User: The target is a response regulatory domain-containing protein from Micromonosporaceae, and the binder is a 78-residue minibinder.

Target sequence: MASRPRPLWYPAIAVTASSRIRQEVEQIEQQAGCDIDVTDSLPESRKSARRRPMIIIGTDLVGRVRKPLYCGGIVVVAALDPDDRRAIDHATRINAPHIVALPNGRQWLAAKLLQLMDSR

Starting design: SEEEARAIAEDLAAFLRRVSKRPEEIRVSSGRVGDYYYIRAVIPGFDVILIFKDVNLGERAARELAREIEEIRRERSR

This is the structural model for those sequences.
Amino acid sequence: MASRPRPLWYPAIAVTASSRIRQEVEQIEQQAGCDIDVTDSLPESRKSARRRPMIIIGTDLVGRVRKPLYCGGIVVVAALDPDDRRAIDHATRINAPHIVALPNGRQWLAAKLLQLMDSR
Amino acid sequence: SEEEARAIAEDLAAFLRRVSKRPEEIRVSSGRVGDYYYIRAVIPGFDVILIFKDVNLGERAARELAREIEEIRRERSR
């Protein structure tokens, strides 16, 4: 009966309580043409993480993550202040190989998300 | 090594300046935090830090980033 392809991935998810990062995520959605779920709940983000093409975690919450986020795709740390050395320390702790600085890195993140959604 | 990470960053910087209309706006830096190396590439629309332990993985990530930036710029440059 399954004559239609089933989606393999949920939308990307942004994990942040920062209104500034939420505004940037909205811009990224518009640029990529892809929906991004937003939550301020780490437990909620972990429930679906293995099915997400991307997890975007804000530096406002990244320091509260005690163990790696196991994403089906990639984990990106979103920073409003990328010069904060603590952001790099936190990213290494959770095995996030990318930090994107916002707003300047918006275009890269949008393009990366579109690439991941298109290649599934 | 930190020296190898710097060489990767310098190669990335040279590439980005070659394909950019405003090479003076491009900044690429590298460093070390604990057992990890990082490379930060700053260009309008792209401010990304790559973090890696293995310099071979870092070089691959840097080459991928360069390709991504070139592709995006080509699409916007009609």
């Amino acid at each position: 009966m399954a004559s239609r392809p089933r989606p393999l991935w949920y939308p990307a998810i942004a994990v942040t309580a920062s209104s500034r990062i939420r505004q940037e995520v909205e811009q990224i959605e518009q640029q990529a043409g892809c929906d991004i779920d937003v939550t301020d709940s780490l437990p909620e983000s972990r429930k679906s993480a293995r099915r997400r093409p991307m997890i975007i975690i804000g530096t406002d919450l990244v320091g509260r993550v005690r163990k790696p986020l196991y994403c089906g795709g990639i984990v990106v740390v979103a920073a409003l202040d990328p010069d904060d050395r603590r952001a790099i320390d936190h990213a290494t702790r959770i095995n996030a190989p990318h930090i994107v600085a916002l707003p300047n890195g918006r275009q890269w993140l949008a393009a990366k998300l579109l690439q991941l959604m298109d290649s599934r | 090594s930190e020296e190898e990470a710097r060489a990767i960053a310098e190669d990335l910087a040279a590439f980005l300046r070659r394909v950019s209309k405003r090479p003076e706006e491009i900044r690429v830096s590298s460093g070390r935090v604990g057992d990890y190396y990082y490379i930060r590439a700053v260009i309008p629309g792209f401010d990304v830090i790559l973090i890696f332990k293995d310099v071979n993985l870092g070089e691959r990530a840097a080459r991928e980033l360069a390709r991504e930036i070139e592709e995006i710029r080509r699409e916007r440059s009609r």

How does the starting design sit on the target?

Model: All structures and binding outcomes here are computed, not measured. The binder's third strand pairs with the target's strand, with backbone hydrogen bonds from binder Asp47, Ile49 and Ile51 to target Ala101, Ile99 and Pro97. The backbone of binder Gly45 and Phe46 bonds to the target around Asn104 to Trp108. On one side, the binder's sheet covers target Ile88 and Thr92, and its Arg40 pairs with target Asp83. On the other, its second helix meets target Gln107, Trp108 and Lys112.

User: Each round makes swaps in the running best binder, beginning with this one. True or false: Gly45→Asn + Leu65→Ile + Arg67→Met + Glu68→Ala strengthens binding.

Model: False; predicted binding gets much weaker, so the starting design stays. Position 45 loses its backbone bonds to target Asn104, Gln107 and Trp108. Ile65 lacks leucine's contact with that tryptophan, and Ala68 gives up glutamate's hydrogen bond to it and salt bridge to target Lys112. Position 67 is off the interface. The losses cluster around Trp108, but no single swap can be blamed.

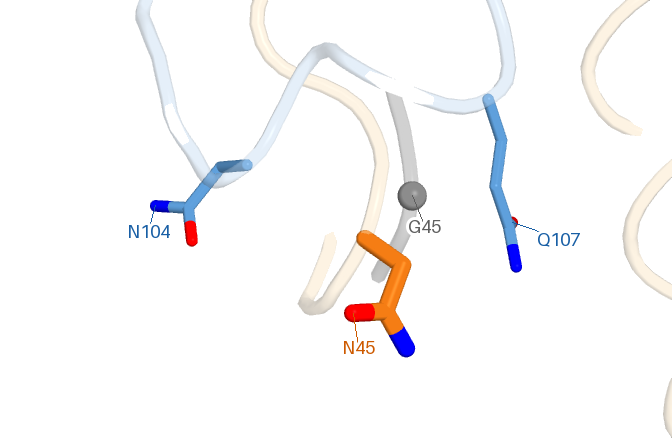
Gly45→Asn near target Asn104 and Gln107, with the old side chain gray, the new one orange and target residues blue. The close-ups each come from a single predicted structure, whose polar contacts are dashed; the description keeps to bonds found in a majority of the models.

User: What is the net effect of Val48→Ile + Ala61→Met?

Model: A predicted net gain, making this the running best. On the third strand, Ile48 keeps valine's contact with target Trp108 and also reaches Val100. From the second helix, Met61 reaches target Pro97, which alanine does not. Extra nonpolar contact may explain the gain, though this round cannot separate the swaps.

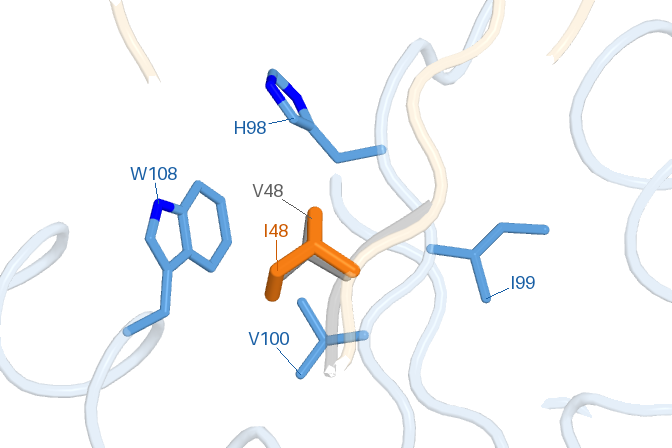
Val48→Ile with target His98, Ile99, Val100 and Trp108.

User: Could Gly45→Ala cost the binder some of its grip?

Model: Yes, the predicted grip loosens sharply, and the swap is dropped. Glycine's backbone bond to target Gln107 disappears, alanine only grazes the nearby residues, and binder Asp47 loses contact with target Asn104. Glycine allows backbone shapes that other residues find costly, which may matter in this version of the loop.

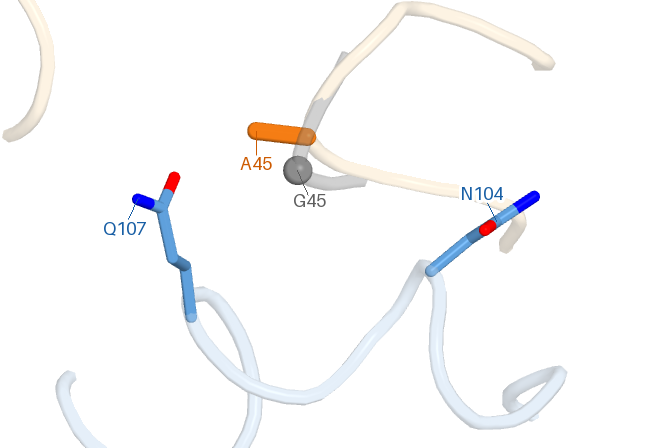
Gly45→Ala near target Asn104 and Gln107.

User: Does Gly34→Arg weaken binding?

Model: No, predicted binding looks unaffected, and the running best stands. This loop position goes from no lasting contact to a salt bridge with target Asp89. Surface charge pairs compete with water, which may be why it earns so little.

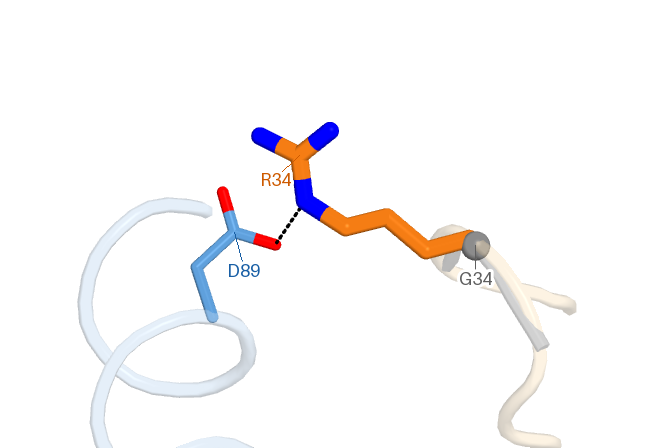
Gly34→Arg with target Asp89.

User: What's the binding outcome of Lys21→Pro?

Model: No meaningful shift is predicted, so Lys21 stays. Proline restricts a loop's backbone, but neither residue engages the target here.

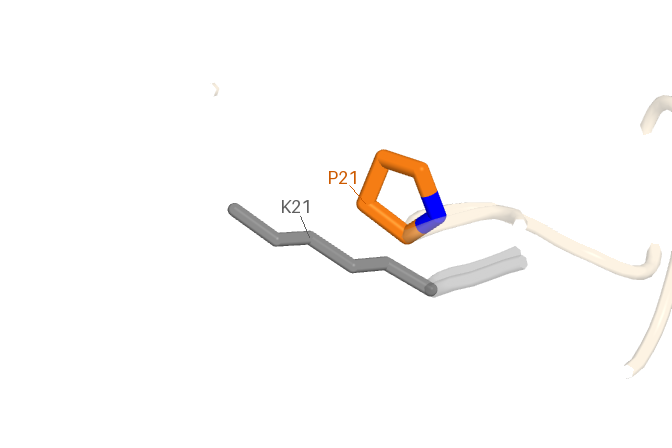
Lys21→Pro, with no target residue close enough to draw.

User: Does Asp47→Ser + Glu68→Met make the binder stickier?

Model: No, it is predicted to be about equally sticky, and neither swap is kept. Ser47 retains the backbone bond to target Ala101 but loses aspartate's other contacts with Ala101 and Asn104. Met68 replaces glutamate's polar bonds with nonpolar contact against target Trp108, Ala111 and Lys112. Binder Phe46 also loses its bond to Asn104. Gains and losses may cancel.

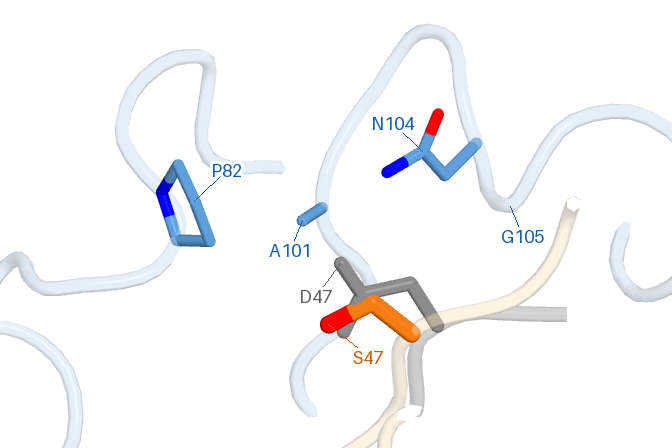
Asp47→Ser with target Pro82, Ala101, Asn104 and Gly105.

User: True or false: Tyr38→His strengthens binding.

Model: False; predicted binding is essentially unchanged, so tyrosine remains. Both rings rest against target Ile88 from the binder's second strand, and the smaller one seems to suffice.

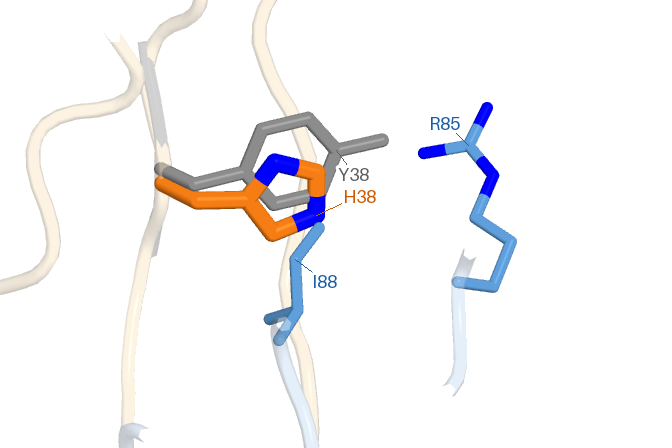
Tyr38→His with target Arg85 and Ile88.

User: What is the net effect of Ile43→Gly?

Model: A net gain in predicted binding, and this becomes the running best. The contacts don't explain it: neither residue engages the target, and binder Phe46 actually loses contact with target Trp108. Glycine at the end of the second strand might help the following loop settle, but that is conjecture.

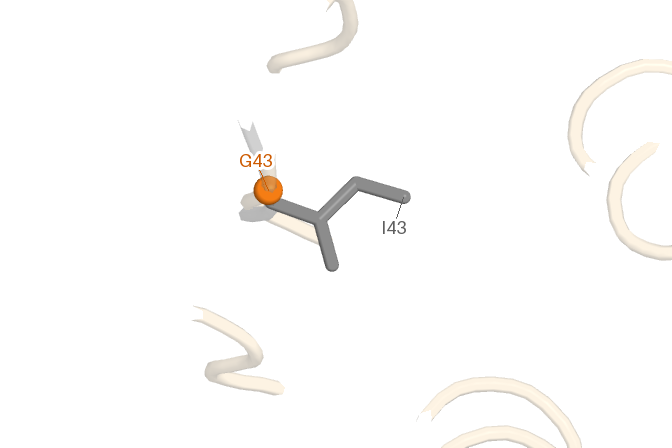
Ile43→Gly, with no target residue near enough to show.

User: Could Gly45→Ala + Asn56→Ala cost some grip?

Model: No, the modelled grip stays as before, and the running best is unchanged. Ala45 trades glycine's backbone bond to target Trp108 for contact with Gln107, while binder Ile48 loses touch with target Val100. Position 56 is away from the target. Since Ala45 was very costly earlier, its effect seems to depend on context. Perhaps Gly43 gives the loop slack, though Ala56 could also contribute.

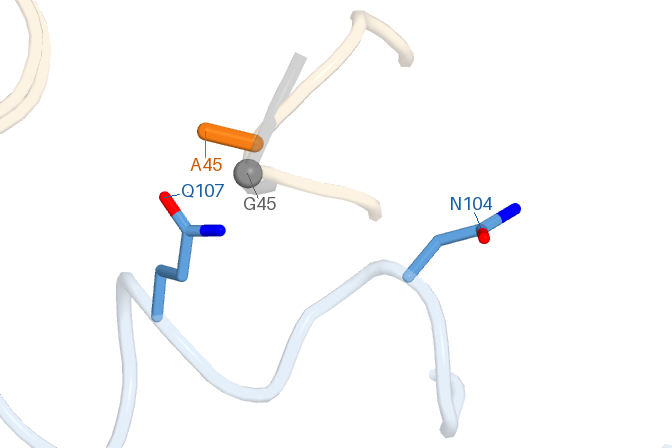
Gly45→Ala beside target Asn104 and Gln107.

User: Does Ile48→Ser + Met61→Gln weaken binding?

Model: No, it looks unaffected in the prediction, and Ile48 and Met61 stay. Ser48 leaves target Val100 and Trp108 and hydrogen-bonds to His98. Gln61 replaces methionine's nonpolar contact with a hydrogen bond to the backbone of target Pro97. Polar residues may be acceptable here because both find partners.

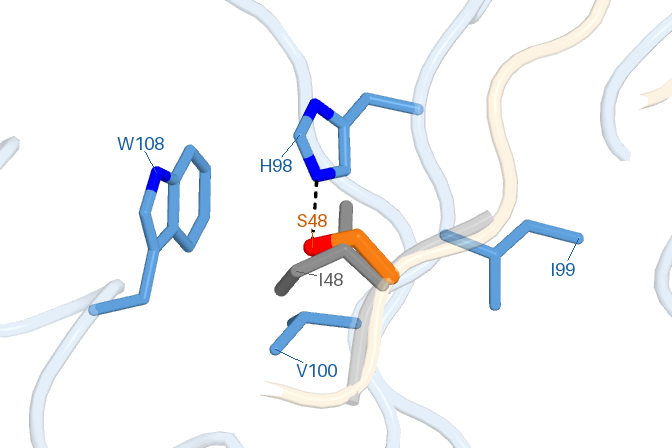
Ile48→Ser with target His98, Ile99, Val100 and Trp108.

User: What's the binding outcome of Ala5→Val + Gly34→Arg + Val55→Ile + Arg73→Leu?

Model: A predicted improvement, and all four carry into the running best. Arg34 again pairs with target Asp89, while binder Ile72 loses contact with target Ala111. Positions 5, 55 and 73 lie in the binder's helices, off the interface. Arg34 alone made no difference earlier, so the bridge is an incomplete explanation. The nonpolar swaps might steady the fold, but the contacts cannot show that.

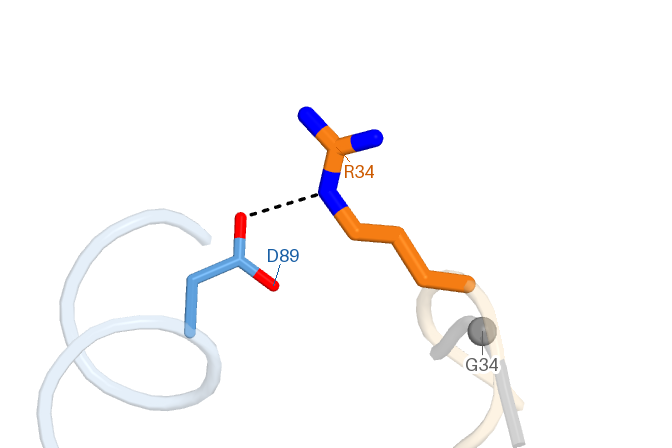
Gly34→Arg beside target Asp89.

User: Does Tyr38→Asp make the binder stickier?

Model: No, about equally sticky by prediction, so Tyr38 stays. Aspartate still touches target Ile88 and adds a salt bridge to Arg85, perhaps offsetting the lost ring. With histidine also tolerated, this position seems permissive.

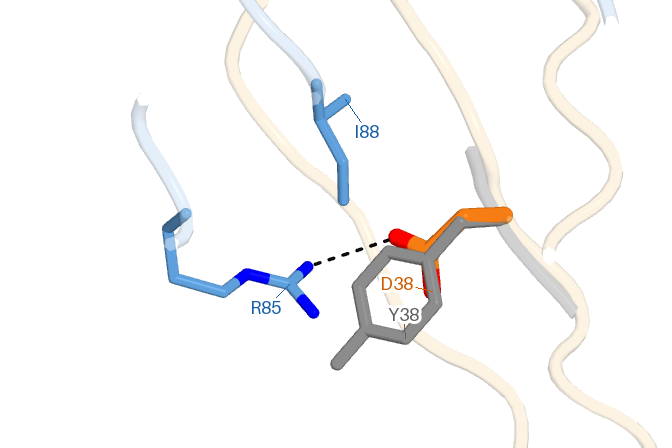
Tyr38→Asp with target Arg85 and Ile88.

User: True or false: Leu50→Ile + Glu68→Leu strengthens binding.

Model: False; computed binding is essentially unchanged, and neither is adopted. Either residue at 50 only brushes target Pro97 and His98. Leu68 exchanges glutamate's polar bonds for nonpolar contact with target Trp108, Ala111 and Lys112. Binder Glu64 also loses its bridge to Lys112, while binder Phe46 regains Trp108. As with methionine, covering this patch may substitute for charge pairing.

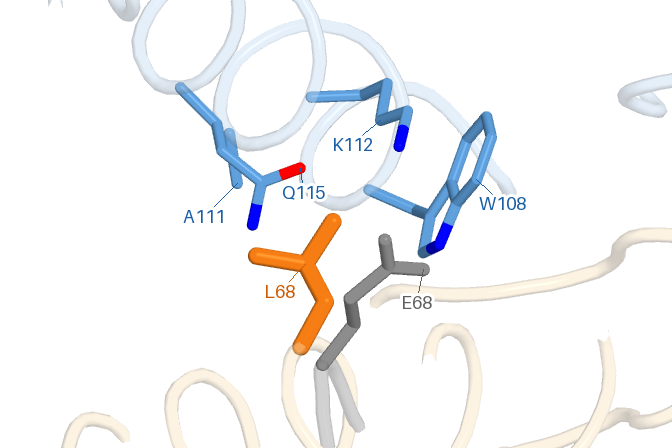
Glu68→Leu with target Trp108, Ala111, Lys112 and Gln115.

User: What is the net effect of Ile51→Leu + Glu64→Val?

Model: No net effect is predicted, so the running best holds. Leu51 keeps the backbone bond to target Pro97 and the contacts with Pro97 and Ile99, but shifts from Ile88 to Thr92. Binder Tyr38 also leaves Ile88. Val64 cannot form glutamate's bridge to target Lys112, which again looks dispensable.

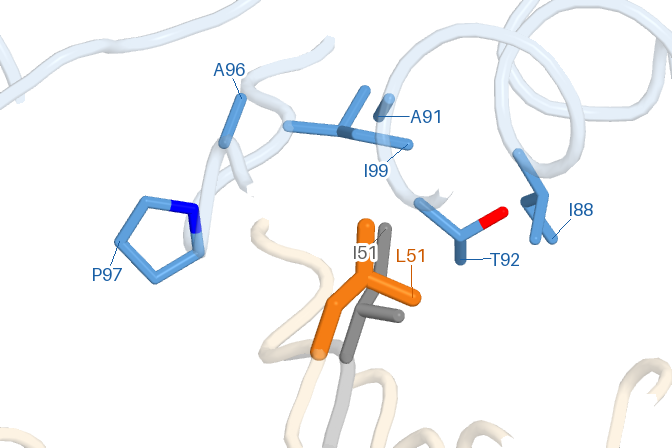
Ile51→Leu with target Ile88, Ala91, Thr92, Ala96, Pro97 and Ile99.

User: Could Ile48→Val + Glu64→Gln cost some grip?

Model: No, the predicted grip holds level, and the swaps are set aside. Val48 keeps target Trp108 but falls short of Val100. Uncharged Gln64 gives up the bridge to target Lys112 and merely skims Gln115. Neither lost contact appears essential.

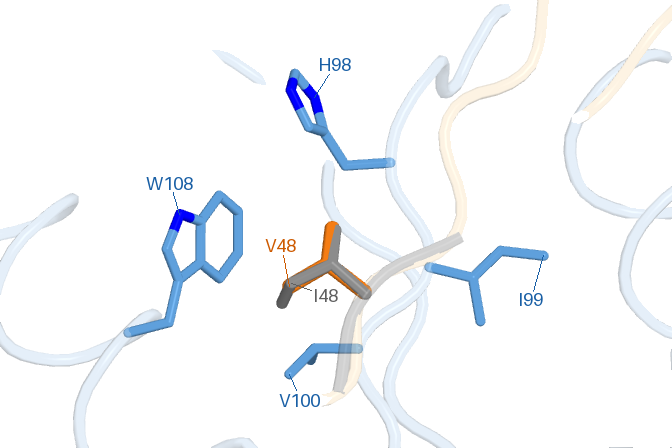
Ile48→Val with target His98, Ile99, Val100 and Trp108.

User: Does Val33→Ile + Ile48→Glu + Ile49→Val + Ile72→Gln weaken binding?

Model: Yes, predicted binding falls a long way, and all four are discarded. Ile33 adds target Arg85 to its contact with Ile88, and Val49 keeps the bond and contact with target Ile99. Glu48 loses target Val100 and hydrogen-bonds to His98, still touching Trp108. Gln72 also stays against Trp108 but moves from target Gln107 to Ala111. Since neutral serine was tolerated at 48, burying a charge there is a plausible cause, though no swap is isolated.

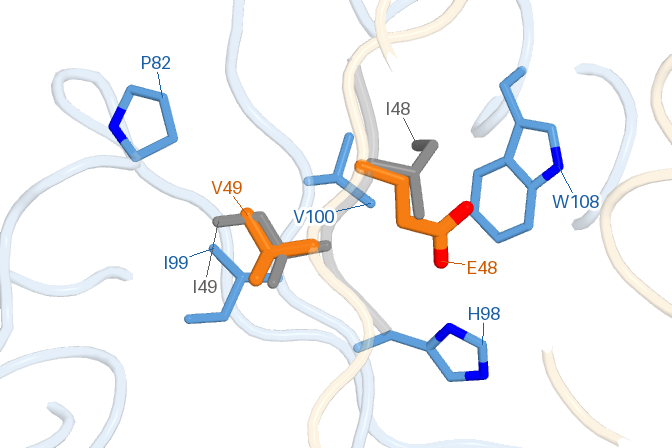
Ile48→Glu + Ile49→Val with target Pro82, His98, Ile99, Val100 and Trp108.

User: What's the binding outcome of Ile48→Val alone?

Model: No meaningful predicted shift, so isoleucine stays. Valine again touches target Trp108 without reaching Val100, suggesting that this contact adds little now. Met61 may have mattered more in the earlier paired gain, but the binder has changed since.

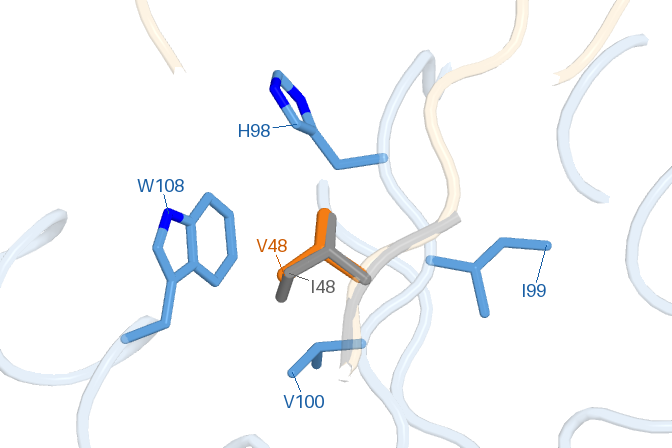
Ile48→Val among target His98, Ile99, Val100 and Trp108.

User: Does Val5→Ala + Ile48→Val make the binder stickier?

Model: No, the prediction has it about equally sticky, and the running best stands. Val48 keeps target Trp108 and loses Val100 as before, and position 5 has no lasting target contact either way. Val5 therefore seems unnecessary for the gain it arrived with.

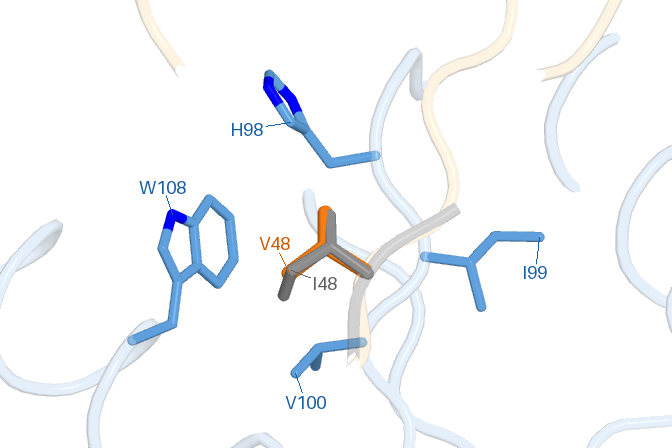
Val5→Ala + Ile48→Val, viewed at position 48 with target His98, Ile99, Val100 and Trp108.

User: Which design is best overall?

Model: The one carrying Ala5→Val + Gly34→Arg + Ile43→Gly + Val48→Ile + Val55→Ile + Ala61→Met + Arg73→Leu. It is predicted to bind far better than the start, with a confidently modelled interface.

Final design: SEEEVRAIAEDLAAFLRRVSKRPEEIRVSSGRVRDYYYIRAVGPGFDIILIFKDINLGERMARELAREIEEILRERSR

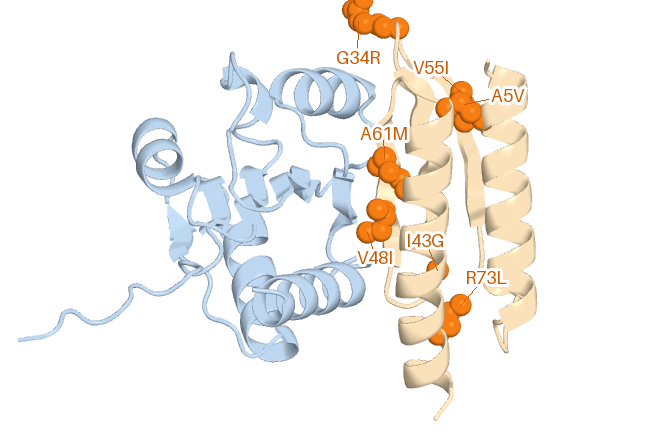
The whole final complex, with the target pale blue, the binder pale orange and side chains that differ from the start as orange spheres.

User: What does this target want from a binder?

Model: The predictions favor a strand whose backbone, at binder positions 47, 49 and 51, pairs with target Ala101, Ile99 and Pro97. Nonpolar side chains at 49 and 51 cover target Ile99, and methionine at 61 reaches Pro97, though glutamine is tolerated alongside Ser48. Binder Val33, Tyr36 and the permissive position 38 cover target Ile88 and Thr92, with Arg40 and Arg34 meeting target Asp83 and Asp89.

Around target Trp108, the favored arrangement has isoleucine or valine at binder 48, leucine at 65, isoleucine at 72, and glutamate or a sizeable nonpolar residue at 68. Binder Glu75 and Arg76 hydrogen-bond to target Gln107. Glycine is favored at 43 and is the safest choice at 45.

The predictions argue against stripping several contacts from Trp108 at once, adding a side chain at 45 while Ile43 remains and, less certainly, placing a negative charge at 48. Surface salt bridges alone seem to offer little predicted gain.